# Replacements in an antibody Fv against ribosomal protein bS6

The target was small ribosomal subunit protein bS6 from unclassified Ignavibacteriota.

Target sequence (residues unprefixed below): MAERRRYETTLIINAALEDQEIDAVVSKVTKYIEDNGGEVENIKNAGRRRLAYPINKKYNGCYVHIQFLASSEFQTIYNKFLILEDTILRHLNLDLPDAMIEYRKQRDLEAGKVSTEKVEEKS

Starting Fv (heavy chain H:, light chain L:, each numbered sequentially): VH: QVQLKESGPGLVAPSQSLSITCTVSGFLRNIYVVHWVRQPPGKGLEWLGMMTDDGYTAYNSALKSRLSISKDNSKSQVFLKMNSLQTDDTAMYYCASEGQNEFFAMHYWGQGTSVTVSS VL: DIVMTQSPSSLAMSVGQKVTMNCKSSQSIPEIFDYESFLAWYQQKPGQSPKLLIYFAFVRASGVPDRFIGSGSGTDFTLTISSVEAEDLADYFCQQHDDESFTFGGGTKVEIK

Predicted starting complex, target first:
């Protein structure tokens, strides 16, 4: 079977869309990943924020991260798919190595987003 | 696959205007963001301005009274014009692009074109 | 405009040494998901155009060797070359990509002894 690697896509979606429409865009992307042999692991919506410059006269975008497993061969067709989606203003695909994932987990723990020690404190 | 190439006049007299062309190729649907950057000899990089594929422009605030950026979509060209040149405008001039899926950075750079302002 | 200040202005190192250079912004550079700051690093070898090394403060661009390490957040950012090689002789520039000024730092020149 083809070797799968971990990736993260950052999407900037047209923020003028309603939340249900944004969810539909995200679902379309995740379905495309899964239909092509990928496995979606996590989706994180950072919400609407102002862009550094307008894209297609939109001054705000909705930022979404999608973490998934896929083959490296998928990335070419995936990039083309994302470019052709009118509701996606920008995208960025990252190869997400284990060291970067560990760095993020440590930053989440320091920020109090994940408790590590409730059980250990009682022992 | 993505290529940017600058062409300019080389030598320009003081008080005259500079015009530089950036020819862009390799972008799907002709969607790109072009930035202009200059570098005086032996010095650092100075951002000059940018243009999006739909025509939005922004300029370096210290220089914007002298700058304009325009384009010709039929030729995939972006133009930088700078007025009232002085000798300290002597620099290498670059165009660079964020590309279609490489926002947050200037991923593609032209080779640069040298401009000397001298009488 | 956000002002970007780099230090040191130059340094000289032997092959195999660790190189560290700093970039400080006049304003905090925001992050997406508490990880990715809108901050880039470029390498410019003598006689060449700049080349993107790092964006989002720590993400290596395609083809950039693992020895190039970006880090930092807020106003303080660092580029580290874990074991410098002769081909790393270059000027290094940081750039913020958060607002319409797109400001570069003044650069750090790395020389190899």
């Amino acid at each position: 079977m083809a070797e799968r690697r971990r990736y993260e896509t950052t999407l900037i979606i047209n923020a003028a869309l309603e939340d249900q429409e944004i969810d539909a865009v995200v679902s379309k992307v995740t379905k495309y990943i899964e239909d092509n042999g990928g496995e979606v692991e996590n989706i994180k919506n950072a919400g609407r924020r102002r862009l550094a410059y307008p894209i297609n006269k939109k001054y705000n975008g909705c930022y979404v991260h999608i973490q998934f497993l896929a083959s490296s061969e998928f990335q070419t067709i995936y990039n083309k798919f994302l470019i052709l989606e009118d509701t996606i203003l920008r995208h960025l695909n990252l190869d997400l190595p284990d060291a970067m994932i560990e760095y993020r987990k440590q930053r989440d723990l320091e920020a109090g987003k994940v408790s590590t020690e409730k059980v250990e404190e009682k022992s | 696959q993505v290529q940017l190439k600058e062409s300019g006049p080389g030598l320009v007299a003081p008080s005259q205007s500079l015009s530089i062309t950036c020819t862009v190729s390799g972008f799907l649907r002709n969607i790109y963001v072009v930035h202009w950057v200059r570098q005086p000899p032996g010095k650092g990089l100075e951002w000059l301005g940018m243009m999006t594929d739909d025509g939005y422009t922004a300029y370096n605030s210290a220089l914007k009274s002298r700058l304009s950026i325009s384009k010709d979509n039929s030729k995939s060209q972006v133009f930088l014009k700078m007025n009232s040149l002085q000798t300290d405008d002597t620099a290498m001039y670059y165009c660079a692009s964020e590309g279609q899926n490489e926002f947050f950075a200037m991923h593609y750079w032209g080779q640069g074109t040298s401009v000397t302002v001298s009488s | 405009d956000i002002v970007m200040t780099q230090s040191p202005s130059s340094l000289a190192m032997s092959v195999g040494q660790k190189v560290t250079m700093n970039c400080k912004s006049s304003q905090s550079i925001p992050e997406i998901f508490d990880y990715e700051s809108f901050l880039a690093w470029y390498q410019q070898k003598p006689g060449q155009s700049p080349k993107l090394l790092i964006y989002f403060a720590f993400v290596r661009a395609s083809g950039v060797p693992d020895r190039f390490i970006g880090s930092g957040s807020g106003t303080d950012f660092t580029l580290t070359i874990s074991s410098v090689e002769a081909e790393d002789l270059a000027d290094y520039f940081c750039q913020q990509h958060d607002d319409e000024s797109f400001t570069f730092g003044g650069g750090t020149k790395v020389e190899i002894k």

All structures and binding outcomes here came from computation, not from experiment.

## Mutant 1: L:D34E and L:Y35F

L:D34E with L:Y35F left predicted affinity about the same, and the starting design remained the incumbent. In CDR-L1, L:E34 kept the backbone hydrogen bond to R107 but brought its charge near acidic D108. L:F35 still lay against R104 but lost the hydrogen bond to D108, suggesting that the tyrosine hydroxyl was dispensable.

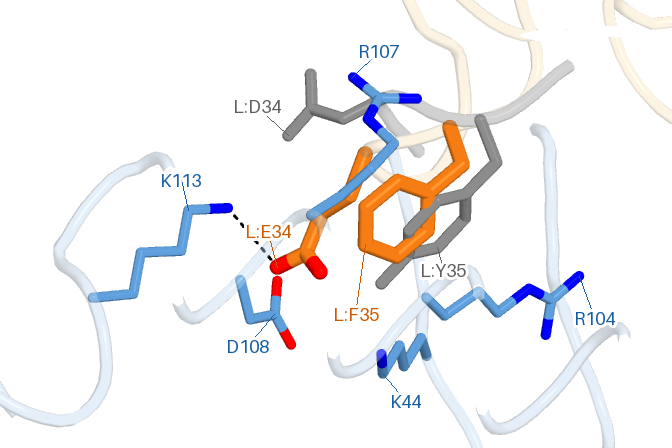
L:Y35F and L:D34E near R104, R107 and D108, with old side chains gray, new ones orange and target residues blue. The close-ups each come from a single predicted structure, whose polar contacts are dashed; only those that persist from model to model count as bonds in the text.

## Mutant 2: H:Y56G and L:Y55I

This pair was predicted to bind worse than the incumbent. Glycine removed the CDR-H2 ring that had rested on Y53 and P54. Framework residue L:Y55 had only grazed the target, as did its replacement, so the missing heavy-chain ring seemed the likelier cause.

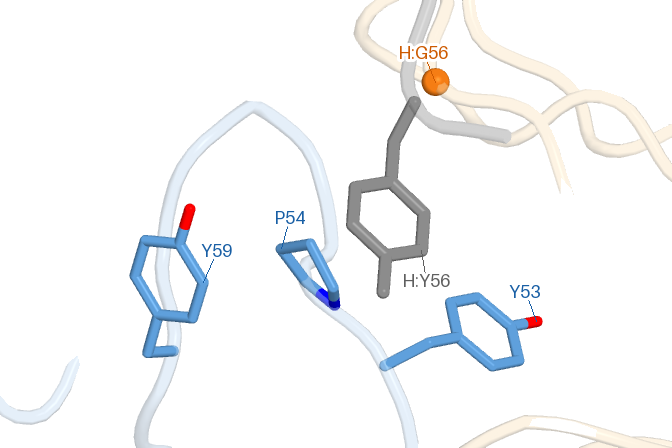
H:Y56G beside target Y53, P54 and Y59.

## Mutant 3: H:G99S and L:Y35W

Predicted affinity was higher with H:G99S and L:Y35W, and both were carried forward. The larger indole kept tyrosine's contact with R104 and hydrogen bond to D108 while also reaching H65. In CDR-H3, H:S99 only brushed R90, but neighboring H:Q100 gained hydrogen bonds to the backbones of I83 and H91. Either replacement could have been responsible.

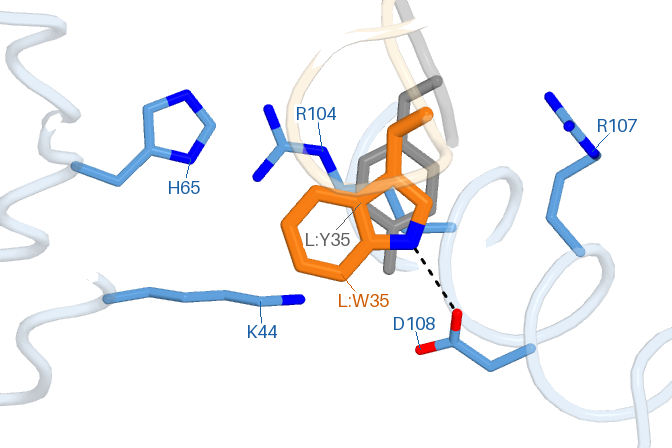
L:Y35W among target H65, R104 and D108.

## Mutant 4: H:Y56I, L:I32L, L:F33T and L:V59W

Together these replacements were predicted to bind far worse. L:F33 had covered K44, A46, Y63, V64 and H65 on the target's strands, whereas the small, polar threonine reached only H65. H:I56 held P54 but lost Y53. These losses apparently outweighed a new backbone hydrogen bond from L:L32 to R49 and the wider reach of L:W59, which added D95 and L96.

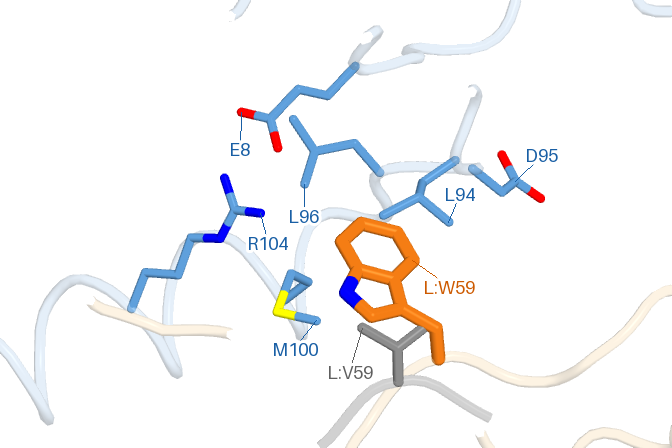
L:V59W near target L94, D95, L96 and M100.

## Mutant 5: H:D54S and L:H97T

Predicted binding hardly changed with H:D54S and L:H97T, and neither was kept. Serine gave up the aspartate's hydrogen bonds to the backbones of N56 and K57, perhaps cheaply because water could replace them. Both L:H97 and L:T97 merely skimmed A52.

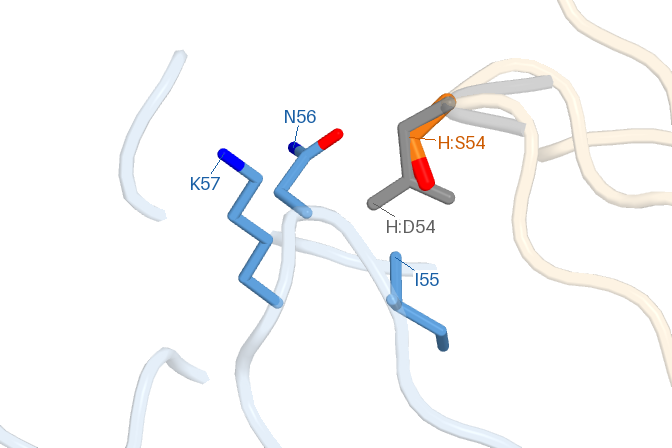
H:D54S beside target I55, N56 and K57.

## Mutant 6: H:L28A, H:F103I, H:F104D and L:E100T

This mutant had far lower predicted affinity than the incumbent. In CDR-H3, H:F104 had nestled against I12, Y63 and L92, a hydrophobic patch probably ill suited to aspartate, which lost those contacts. H:I103 preserved much of the old ring's packing, H:A28 no longer reached I83, and L:T100 lost only marginal contacts.

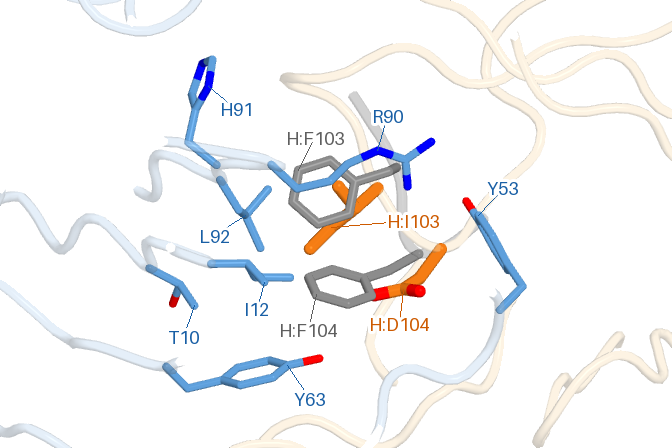
H:F103I and H:F104D near target I12, Y63, R90 and L92.

## Mutant 7: H:S99F and L:Y55R

With H:S99F and L:Y55R, predicted affinity stayed roughly level, so the incumbent stood. The new phenylalanine found no steady partner, and arginine loosened the framework contact with L92. Elsewhere, H:N101 gained a hydrogen bond to the N93 backbone while CDR-H1 released I83, possibly an even trade.

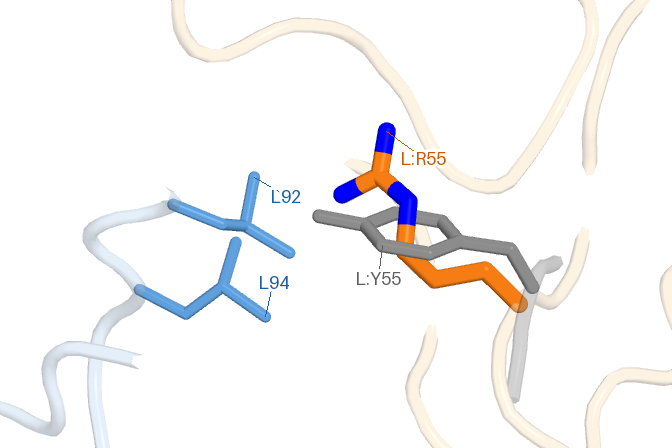
L:Y55R beside target L92 and L94.

## Mutant 8: H:N30T, H:E102V, H:F104Y and L:F58S

This combination was predicted to bind better and became the incumbent. H:Y104 exchanged phenylalanine's hydrophobic patch for A52 and Y53, its hydroxyl allowing a hydrogen bond to the A52 backbone. H:V102 made a backbone hydrogen bond to R90, where glutamate had made no steady contact, and H:E98 gained a salt bridge to the same arginine.

L:S58 kept Y103 but lost A99 and M100, while H:T30, like the asparagine before it, stayed off the target. The CDR-H3 changes offered a plausible explanation, though none was tested alone.

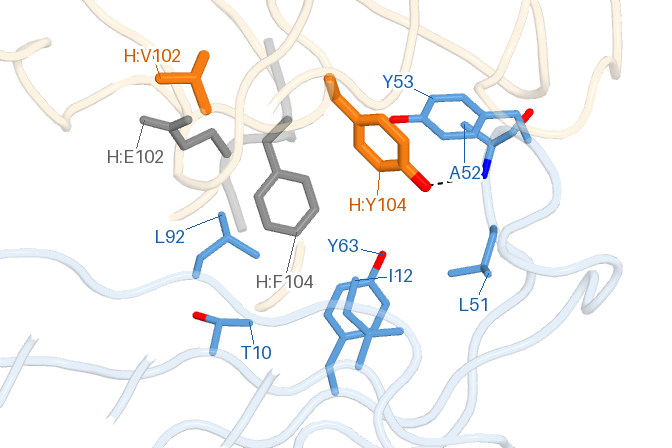
H:F104Y and H:E102V with target I12, A52, Y53 and Y63.

## Mutant 9: L:F33L and L:F38G

Predicted affinity was lower after L:F33L and L:F38G. Leucine lost the ring's hold on K44, A46 and H65, glycine abandoned Y63, and the Fv shifted on the target. Broad aromatic faces probably covered these strands better than smaller residues could.

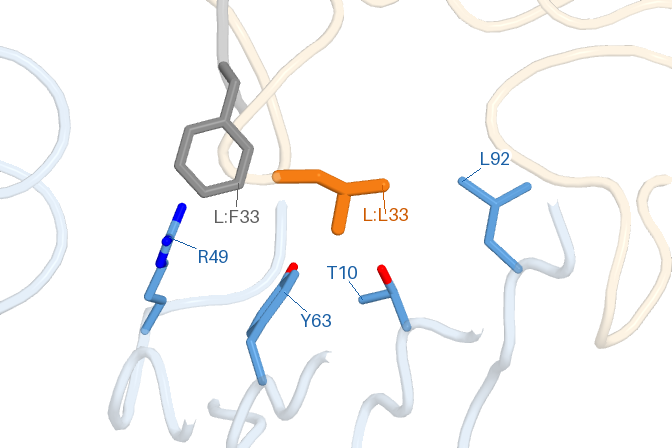
L:F33L near target T10, R49 and L92, with the old binder overlaid on the new pose.

## Mutant 10: H:Y56W and L:W35K

The mutant carrying H:Y56W and L:W35K was predicted to bind far worse. L:W35 had lain along the target helix at Y103, R104, R107 and D108. Lysine made only a backbone hydrogen bond to R107, and its charge may have suited the nearby arginines poorly. H:W56 kept P54 and added Y53, so suspicion fell mainly on the lost light-chain indole.

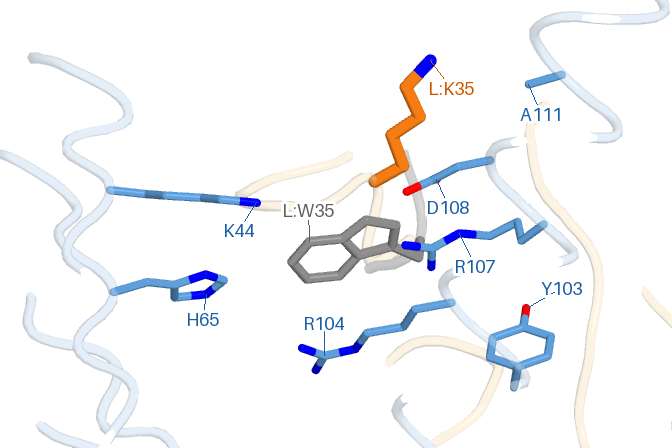
L:W35K beside target Y103, R104, R107 and D108.

## Mutant 11: H:Y56L, L:W35E, L:S58Y and L:E100I

These replacements gave much lower predicted affinity. L:E35 formed salt bridges with R104 and R107, but sacrificed the indole's packing and sat near acidic E8. H:L56 lost P54, L:Y58 lost Y103, and L:I100 traded a backbone hydrogen bond with A52 for contact with Y53. The pose also moved, obscuring the cause, but charge pairing seemed a poor substitute for aromatic surface.

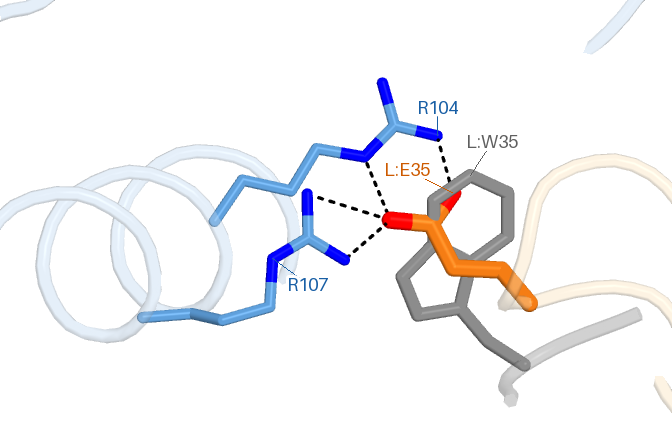
L:W35E with target R104 and R107, the old binder superimposed on the new pose.

## Mutant 12: H:D53E and L:E36M

H:D53E with L:E36M was predicted to bind better, making a new incumbent. L:E36 had formed a salt bridge with R104 and a hydrogen bond with H65, but lay close to E8. Methionine gave up those bonds, removed the like-charge pairing and settled against T10, which L:F33 now also reached. Neither H:D53 nor H:E53 contacted the target steadily, so L:M36 was the likelier contributor, though it was not isolated.

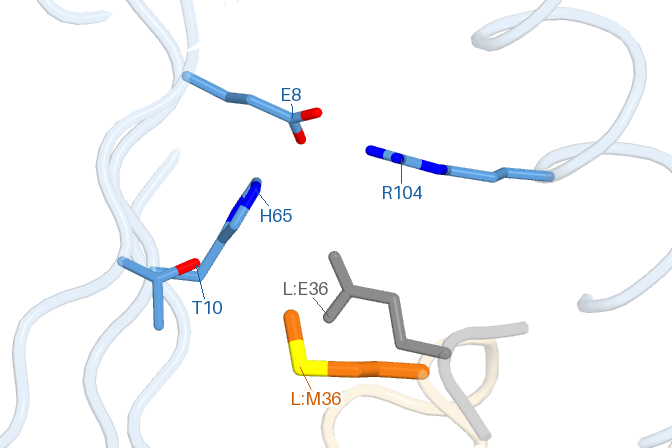
L:E36M among target E8, T10, H65 and R104.

## Mutant 13: H:Q100D and L:S58L

Predicted affinity fell with H:Q100D and L:S58L. The shorter aspartate, lacking an amide donor, lost glutamine's hydrogen bond to the H91 backbone, and the backbone bond to R90 went too. Adjacent H:N101 let go of N93 and L94, suggesting a wider loosening of CDR-H3. L:L58 kept Y103 but lost M100.

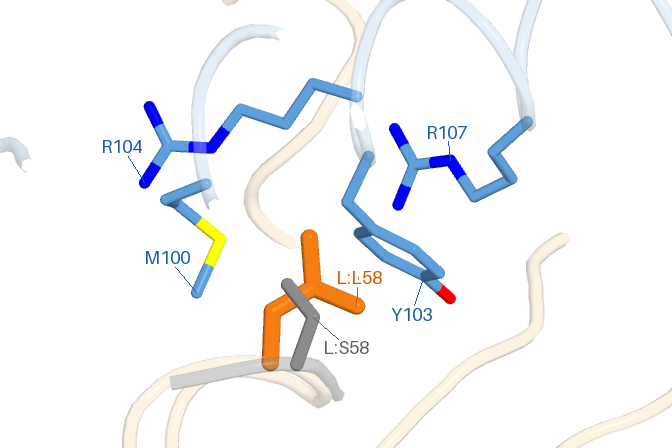
L:S58L near target M100 and Y103.

## Mutant 14: H:Y56D and L:F33Y

Far worse binding was predicted for H:Y56D with L:F33Y. Aspartate surrendered the ring's packing against P54 and Y59. L:Y33 met only E8 and H65 in a shifted pose, whereas phenylalanine had spanned T10, K44, A46 and Y63 through H65. The added hydroxyl may have been hard to bury there, although either replacement could have driven the loss.

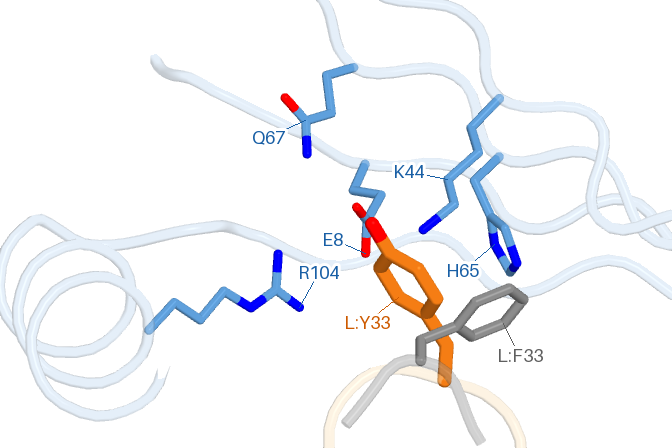
L:F33Y near target E8, K44 and H65, with the old binder laid over the new pose.

## The final design and what the predictions favored

Mutant 12 was the best overall and was predicted to bind far better than the start, with a confidently modelled interface. It carried H:N30T, H:D53E, H:G99S, H:E102V, H:F104Y, L:Y35W, L:E36M and L:F58S.

Final sequence: VH: QVQLKESGPGLVAPSQSLSITCTVSGFLRTIYVVHWVRQPPGKGLEWLGMMTEDGYTAYNSALKSRLSISKDNSKSQVFLKMNSLQTDDTAMYYCASESQNVFYAMHYWGQGTSVTVSS VL: DIVMTQSPSSLAMSVGQKVTMNCKSSQSIPEIFDWMSFLAWYQQKPGQSPKLLIYFASVRASGVPDRFIGSGSGTDFTLTISSVEAEDLADYFCQQHDDESFTFGGGTKVEIK

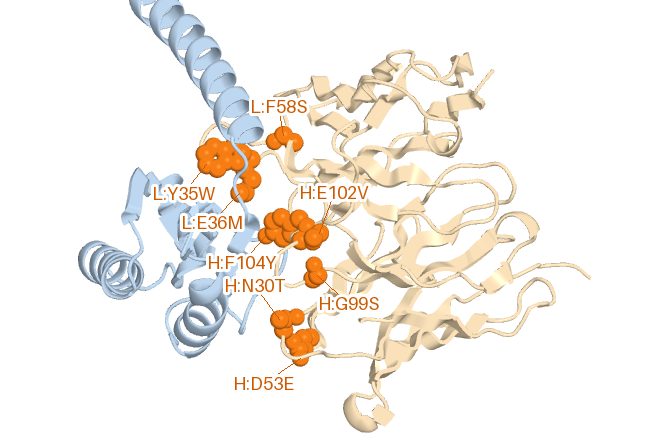
The final complex, with the target pale blue, the binder pale orange and side chains that differ from the start as orange spheres.

Replacements always came in groups, so preferences at single positions remained inferences. In CDR-L1, the predictions favored nonpolar coverage: phenylalanine at L:33 across the strands, an aromatic such as tryptophan at L:35 against helical R104, and uncharged methionine at L:36 beside T10.

On the heavy chain, they favored tyrosines at H:56 and H:104 against the loop bearing A52, Y53 and P54. They also favored a CDR-H3 that hydrogen-bonded along R90, H91 and N93, using its backbone and the neutral amides of H:Q100 and H:N101.

The changes to avoid, judging by predicted affinity, were replacing L:F33 or H:Y56, even with another aromatic, and putting charged residues at L:35, H:100 or H:104.